# Substitutions in a minibinder against a DUF2262 protein

The target is a DUF2262 domain-containing protein from Chitinophaga lutea.

Target sequence: MQIINKQMDGQVLKGEVLLPGRAQVIQVAFEPDEEIQAPDDEFYAYLISRAAAFVASLSPEAEMAVKEQVSAEITDAAYSQDDEAPIGDAYAQLRDDLQLQQISFFPDDMVWTYSAGTIFAGNIISVQIGYDLEIIEVMVLD

Starting binder sequence: MSEAEKRIERAYYRFLRKVARVVLEEHKAAGLEPPKIISPEYYLEVGRETGLLERFLRAVERILREAQ

Backbone model:
């Protein structure tokens, strides 16, 4: 895995990578656990190595499956029992509006950051997800 | 934003991530479907019971002390 434009921003190692099947890079971040006061080069090398193994196995089909599940979780939460059923193809509309912006790699899991500029303009959609692609939590942030 | 404020924000989101993993693991152990959207009240409840909230507050104190 080639990481381009590597920069330290405090304790966060930032860069860009090209995921399989994409024409454009996405943002990546490598960040220590807060209890680590002075992470060394071995920590970042370990985390990059784990991220490299993950990226090598990531398919466009797996990325789409994550988008579909994220859309389903958000759309289901947005429609109340008392208000209305989803209009038309709301699940597909949100799925197609989700654009992956960044992956933050942690030792035990990841956070995938999406924008949804049409449906959730001005919001960030933050998805905590395991290296096995199990979604742990979805948050919509201001 | 100051460097201390950035560090506190990262510590806060780490606290939330750690609690979300506990919630997922507890539900799976109970044979229940884990929630994917977690209420603020539930974060605080689990955070308090597990000691994760106390660890976060100690991290904040350390960050503020180091900023001096």
């Amino acid at each position: 895995m080639q990481i381009i434009n590597k920069q330290m921003d405090g304790q966060v190692l930032k860069g860009e990578v090209l995921l399989p099947g994409r024409a454009q890079v996405i943002q990546v971040a490598f960040e220590p656990d807060e209890e680590i006061q002075a992470p060394d080069d071995e920590f970042y090398a370990y985390l990059i190595s784990r991220a490299a193994a993950f990226v090598a196995s990531l398919s466009p089909e797996a990325e789409m499956a994550v988008k579909e599940q994220v859309s389903a979780e958000i759309t289901d939460a947005a429609y109340s029992q008392d208000d209305e059923a989803p209009i038309g193809d709301a699940y597909a509309q949100l799925r197609d509006d989700l654009q992956l912006q960044q992956i933050s790699f942690f030792p035990d899991d990841m956070v995938w950051t999406y924008s949804a500029g049409t449906i959730f303009a001005g919001n960030i959609i933050s998805v905590q997800i395991g290296y096995d692609l199990e979604i742990i939590e979805v948050m919509v942030l201001d | 934003m100051s460097e201390a404020e950035k560090r506190i924000e990262r510590a806060y989101y780490r606290f939330l991530r750690k609690v979300a993993r506990v919630v997922l693991e507890e539900h799976k152990a109970a044979g229940l479907e884990p929630p994917k959207i977690i209420s603020p009240e539930y974060y605080l409840e689990v955070g308090r019971e597990t000691g994760l909230l106390e660890r976060f507050l100690r991290a904040v104190e350390r960050i503020l002390r180091e900023a001096q």

All structures and binding outcomes here are computational predictions, and none comes from an assay.

## Round 1: R17Q

Will the target be bound less tightly after R17Q? Yes, less tightly, the prediction says. In the binder's first helix, Arg17 rests against target Phe106 and Gln128. Glutamine keeps the packing and backbone hydrogen bond with Gln128 but loses Phe106, perhaps for lack of reach, and binder Arg21 loses its salt bridge to target Asp109. The starting design remains the reference, the best design so far.

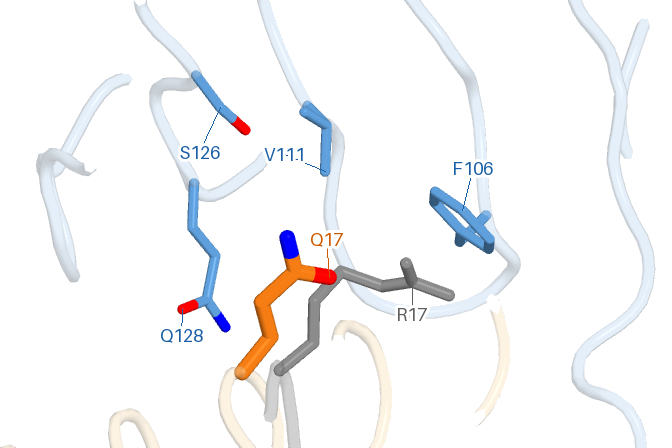
R17Q near target Phe106 and Gln128, with the old side chain gray, the new one orange and target residues blue. The close-ups each come from a single predicted structure, whose polar contacts are dashed; the text goes by what most predictions agree on, which may be fewer bonds.

## Round 2: L24K

How does L24K compare with the reference in predicted affinity? It falls far short. Binder Leu24, in the first helix, lies against target Ile136, whereas the lysine variant cannot be placed reliably. A flexible, charged side chain probably suits that hydrophobic neighbor poorly.

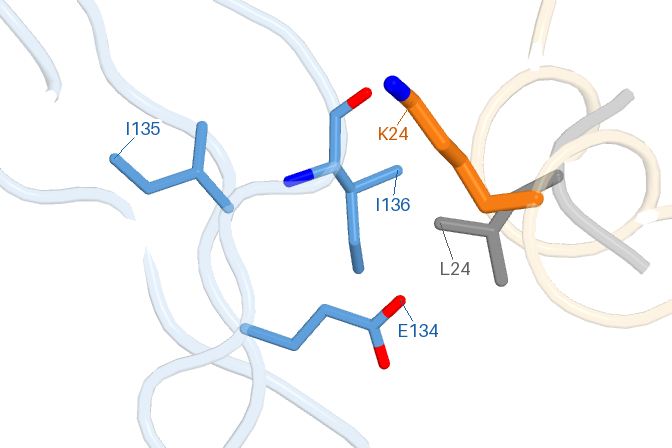
L24K beside target Glu134, Ile135 and Ile136.

## Round 3: R21N/P35Y

Does R21N/P35Y weaken or strengthen binding? It sharply weakens predicted binding. Binder Arg21, in the first helix, forms a salt bridge with target Asp109, while Pro35, in the binder's loop, only grazes target Ile136. No convincing complex emerges for the variant, and the lost charge, the lost loop rigidity or both could be responsible.

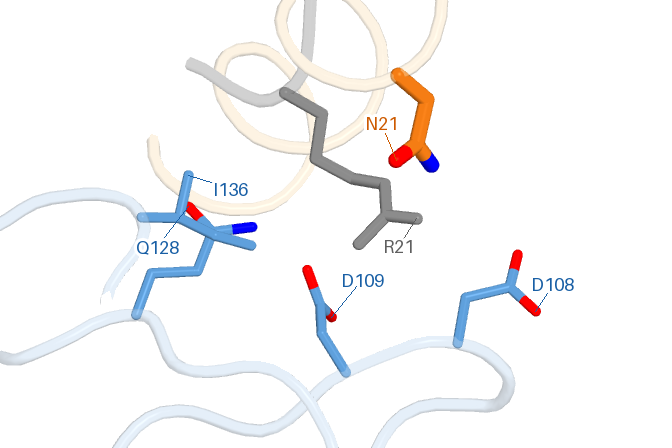
R21N among target Asp108, Asp109, Gln128 and Ile136.

## Round 4: R21E

Is the R21E variant a tighter or a looser binder than the reference? Much looser, as modelled, with no dependable binding position. Glutamate puts a negative charge where arginine paired with target Asp109. Together with the previous round, this suggests that the positive charge matters.

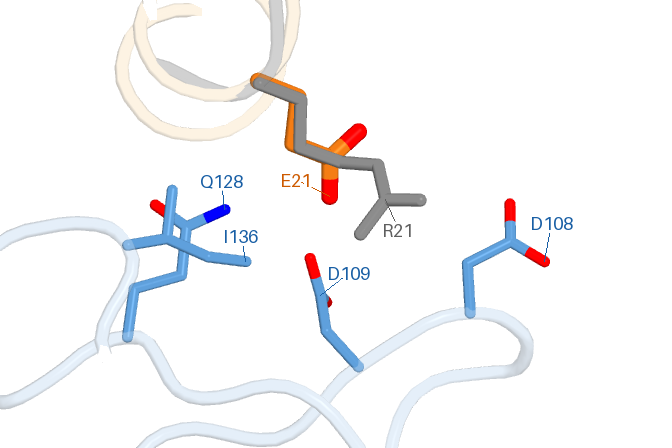
R21E laid onto the earlier design's pose, near target Asp108 and Asp109.

## Round 5: K36Y

Will K36Y loosen the binder's hold on the target? Yes, the predicted hold is far looser. From the binder's loop, Lys36 touches target Glu73 and Ile135, hydrogen-bonds to the Ile135 backbone and pairs backbone to backbone with target Val138. The variant has no trustworthy docking arrangement, possibly because a rigid ring cannot fit where the slender lysine does.

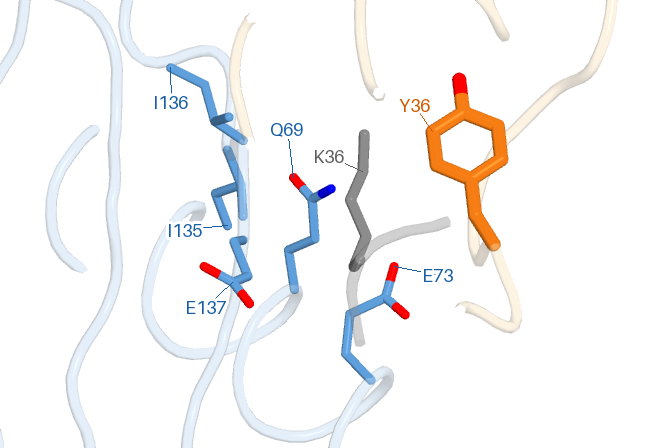
K36Y laid onto the earlier design's pose, near target Glu73 and Ile135.

## Round 6: I38N

How does the computed affinity of I38N measure up? It falls short of the reference. Ile38, in the binder's loop, leans on target Glu137, probably using the carbon portion of that side chain. Polar asparagine makes no lasting contact, and new packing between binder Ile37 and target Val138 apparently does not compensate.

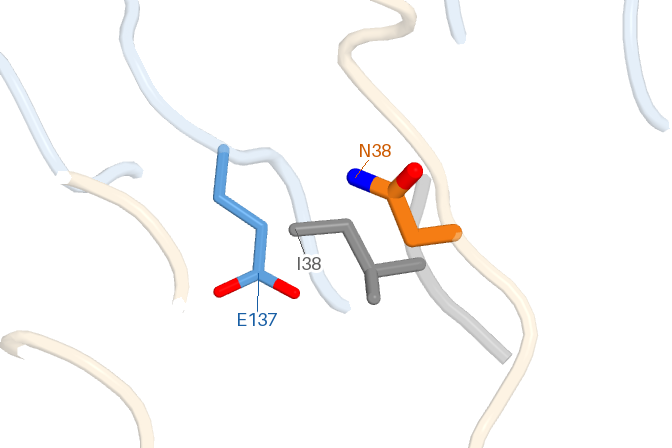
I38N beside target Glu137.

## Round 7: I37S

Does I37S weaken or strengthen binding? Neither; predicted binding is steady. Ile37, in the binder's loop, only brushes target Glu73, Ala77 and Val138, so there may be little to lose when serine gives up those contacts. The binder does dock differently, however, and the substitution is not kept.

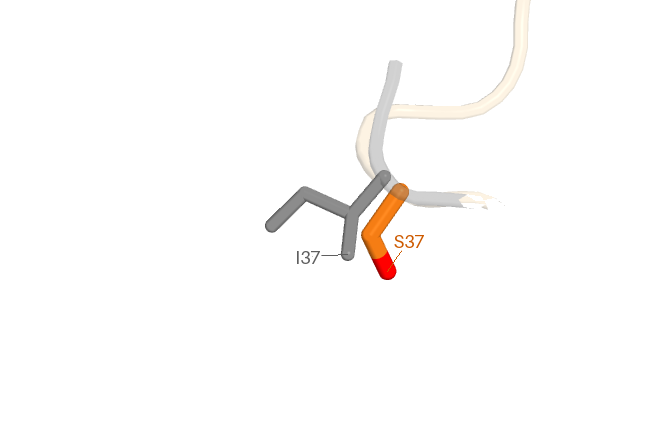
I37S with the old binder laid onto the new pose and no target residue close enough to draw.

## Round 8: T50S

Relative to the reference, is T50S a tighter or a looser binder? Tighter, according to the prediction. Position 50 sits in the binder's second helix, and neither threonine nor the smaller serine touches the target consistently, so the contacts do not explain the gain. The T50S variant becomes the reference.

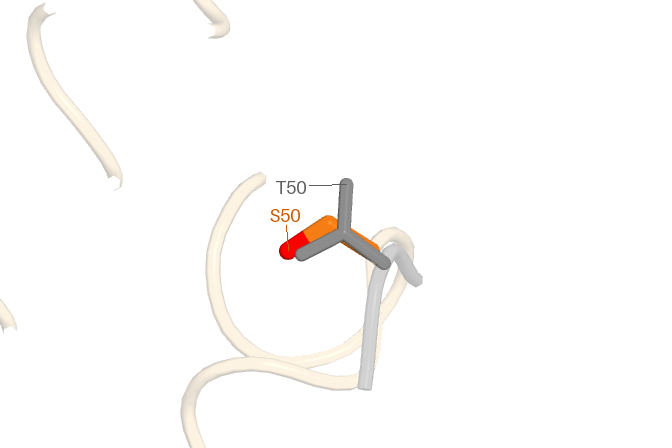
T50S, with no target residue close enough to draw.

## Round 9: K36Y

With T50S in place, will the target be bound less tightly after K36Y? Yes, far less tightly in the model. Binder Lys36 still engages target Glu73, Ile135 and Val138 in the reference, and tyrosine again leaves the binder without a credible placement. The same result in both backgrounds points to a local problem.

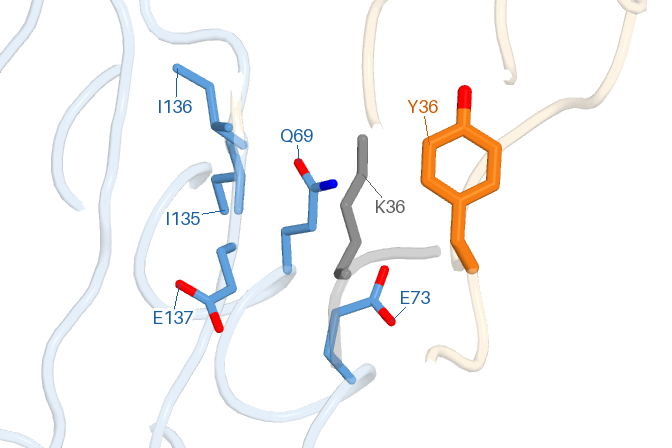
K36Y laid onto the earlier design's pose, with target Gln69, Glu73 and Ile135 nearby.

## Round 10: I38E

How does I38E compare with the reference in expected affinity? It falls far short. The binder's loop loses its packing on target Glu137, and the new glutamate may be repelled by that acid. The binder shifts, salt bridges to target Asp33, Glu34 and Glu35 rearrange, and binder Lys36 parts from target Glu73.

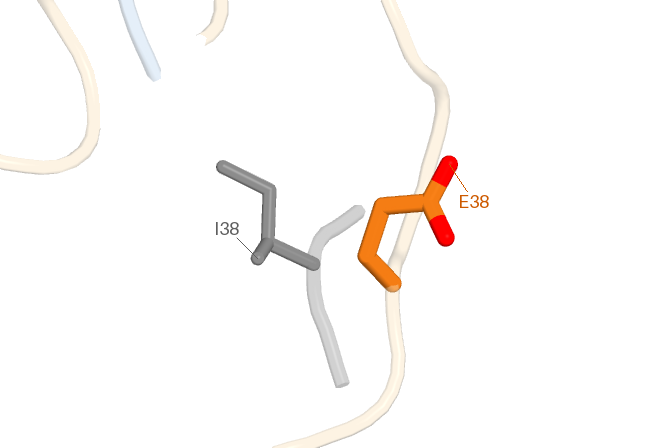
I38E with the old binder laid onto the new pose and no target residue near enough to show.

## Round 11: I38Y/R62H

Does I38Y/R62H weaken or strengthen binding? It greatly weakens computed binding. Tyrosine fails to keep the loop's contact with target Glu137, and histidine, in the binder's third helix, drops a faint contact with target Glu35. Binder Ile37 gains packing against target Val138. Earlier rounds make position 38 the likelier cause, but the two substitutions are not separated.

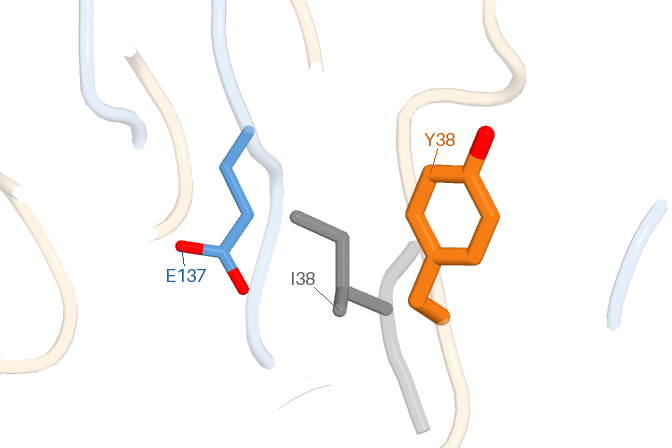
I38Y beside target Glu137.

## Round 12: L24H

Is L24H a tighter or a looser binder than the reference? Tighter, as predicted. Histidine preserves leucine's contact with target Ile136 and adds packing and a hydrogen bond with target Glu134, although binder Lys36 loses its hydrogen bond to target Ile135. The compact, polar ring seems to serve both neighbors in a way lysine could not. L24H joins T50S in the reference.

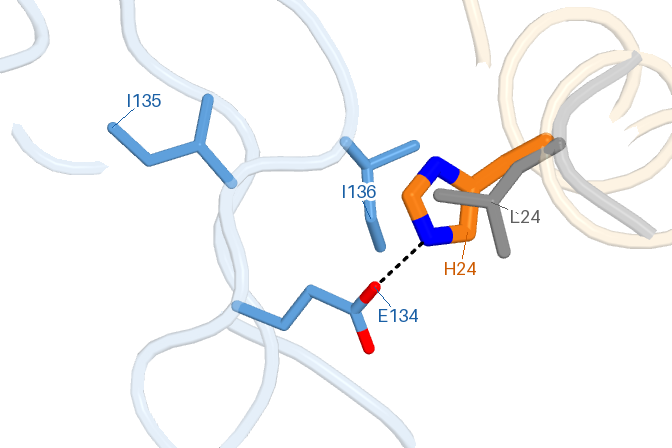
L24H beside target Glu134, Ile135 and Ile136.

## Round 13: I38L

Will the target be bound less tightly after I38L? No, about equally tightly in the prediction. Leucine only skims target Glu137, but binder Leu16 and Arg17 gain packing on target Met139 and Val111, respectively, while binder Glu3 approaches the like-charged target Asp9. The loop appears to tolerate a similarly sized aliphatic side chain. Ile38 stays.

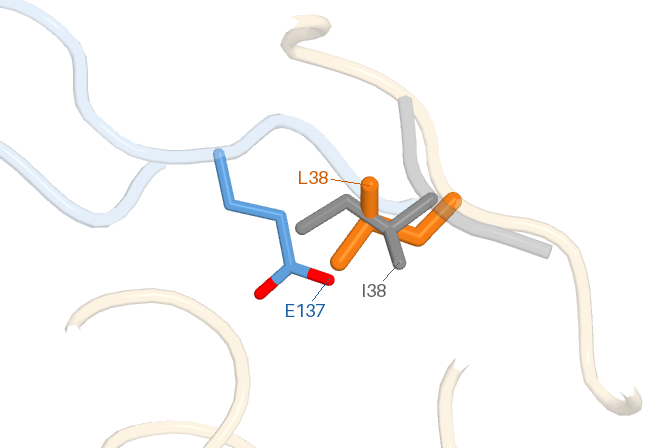
I38L beside target Glu137.

## Round 14: K18G/Y43K

How does K18G/Y43K compare in predicted affinity? It outperforms the reference. Glycine removes a salt bridge from the binder's first helix to target Glu34. In the second helix, lysine replaces tyrosine's hydrogen bond and packing with a salt bridge to the same partner, target Glu137. Binder Tyr13, Leu16 and Ile37 also settle against target Leu141, Met139 and Val138, respectively.

The new charge pair is a plausible contributor, but neither substitution is tested alone. Both are carried forward.

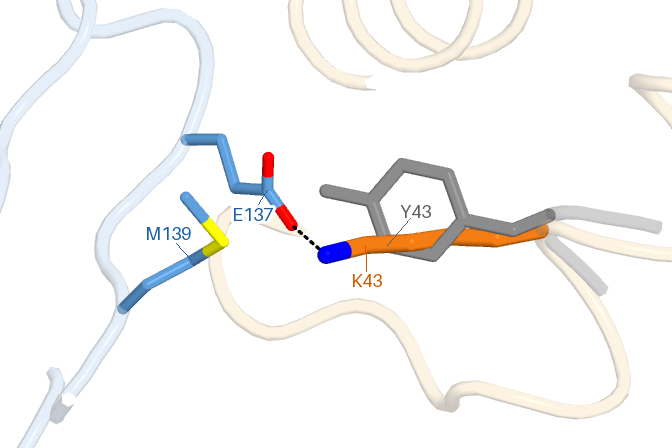
Y43K near target Glu137 and Met139.

## Round 15: K43R

Does K43R weaken or strengthen binding? Neither; modelled binding holds about level. Arginine keeps the salt bridge to target Glu137, suggesting that either positive side chain will do. Binder Arg14 gains a hydrogen bond to the backbone of target Asp33, without evident benefit. The reference keeps Lys43.

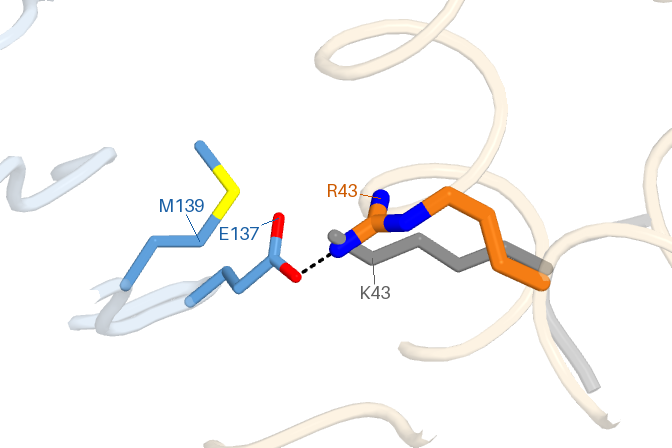
K43R near target Glu137 and Met139.

## Round 16: K6N

Is K6N a tighter or a looser binder? Neither; its predicted affinity roughly matches the reference. Asparagine gives up a salt bridge from the binder's first helix to target Asp9, and that helix also loses packing on target Val12, Met139 and Leu141. Binder Arg14 gains a hydrogen bond to the backbone of target Asp33. The contacts do not explain why the losses cost so little, and Lys6 stays.

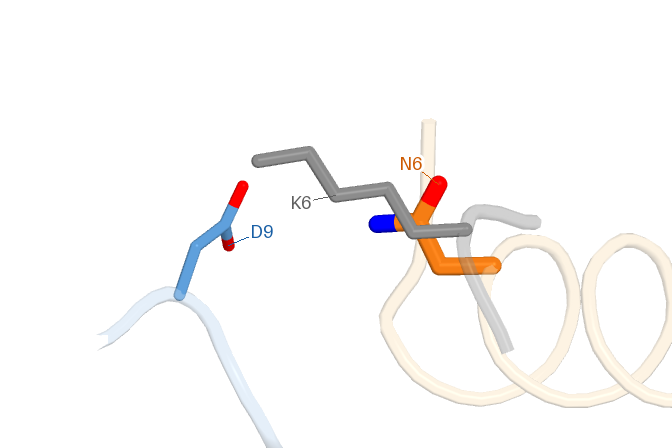
K6N beside target Asp9.

## The final design: K18G/L24H/Y43K/T50S

The best design overall is the one from round 14. It is predicted to bind far better than the start, and its interface is modelled with confidence.

Final binder sequence: MSEAEKRIERAYYRFLRGVARVVHEEHKAAGLEPPKIISPEYKLEVGRESGLLERFLRAVERILREAQ

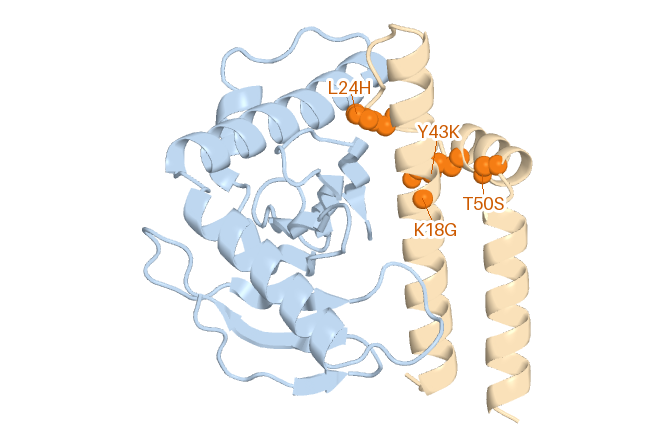
The whole final complex, with the target pale blue, the binder pale orange and side chains that differ from the start as orange spheres.

## What this target wants from a binder

The predictions favor positive side chains facing the target's acids, combined with close packing around target residues 134 to 141. On the binder's first helix, that means a long Arg17 against target Phe106 and Gln128, Arg21 paired with target Asp109, and His24 meeting both target Glu134 and Ile136.

In the binder's loop, they favor Lys36 beside target Glu73 and Ile135, and isoleucine or leucine at position 38. Lysine or arginine at binder position 43 can pair with target Glu137, though the gain is seen only alongside binder Gly18. Binder Ser50 helps for reasons the contacts leave open, while positions 6 and 37 tolerate the polar replacements tried.

The predictions argue against giving the binder glutamine at 17, a negative charge at 21, lysine at 24, tyrosine at 36, or a polar, acidic or possibly aromatic side chain at 38.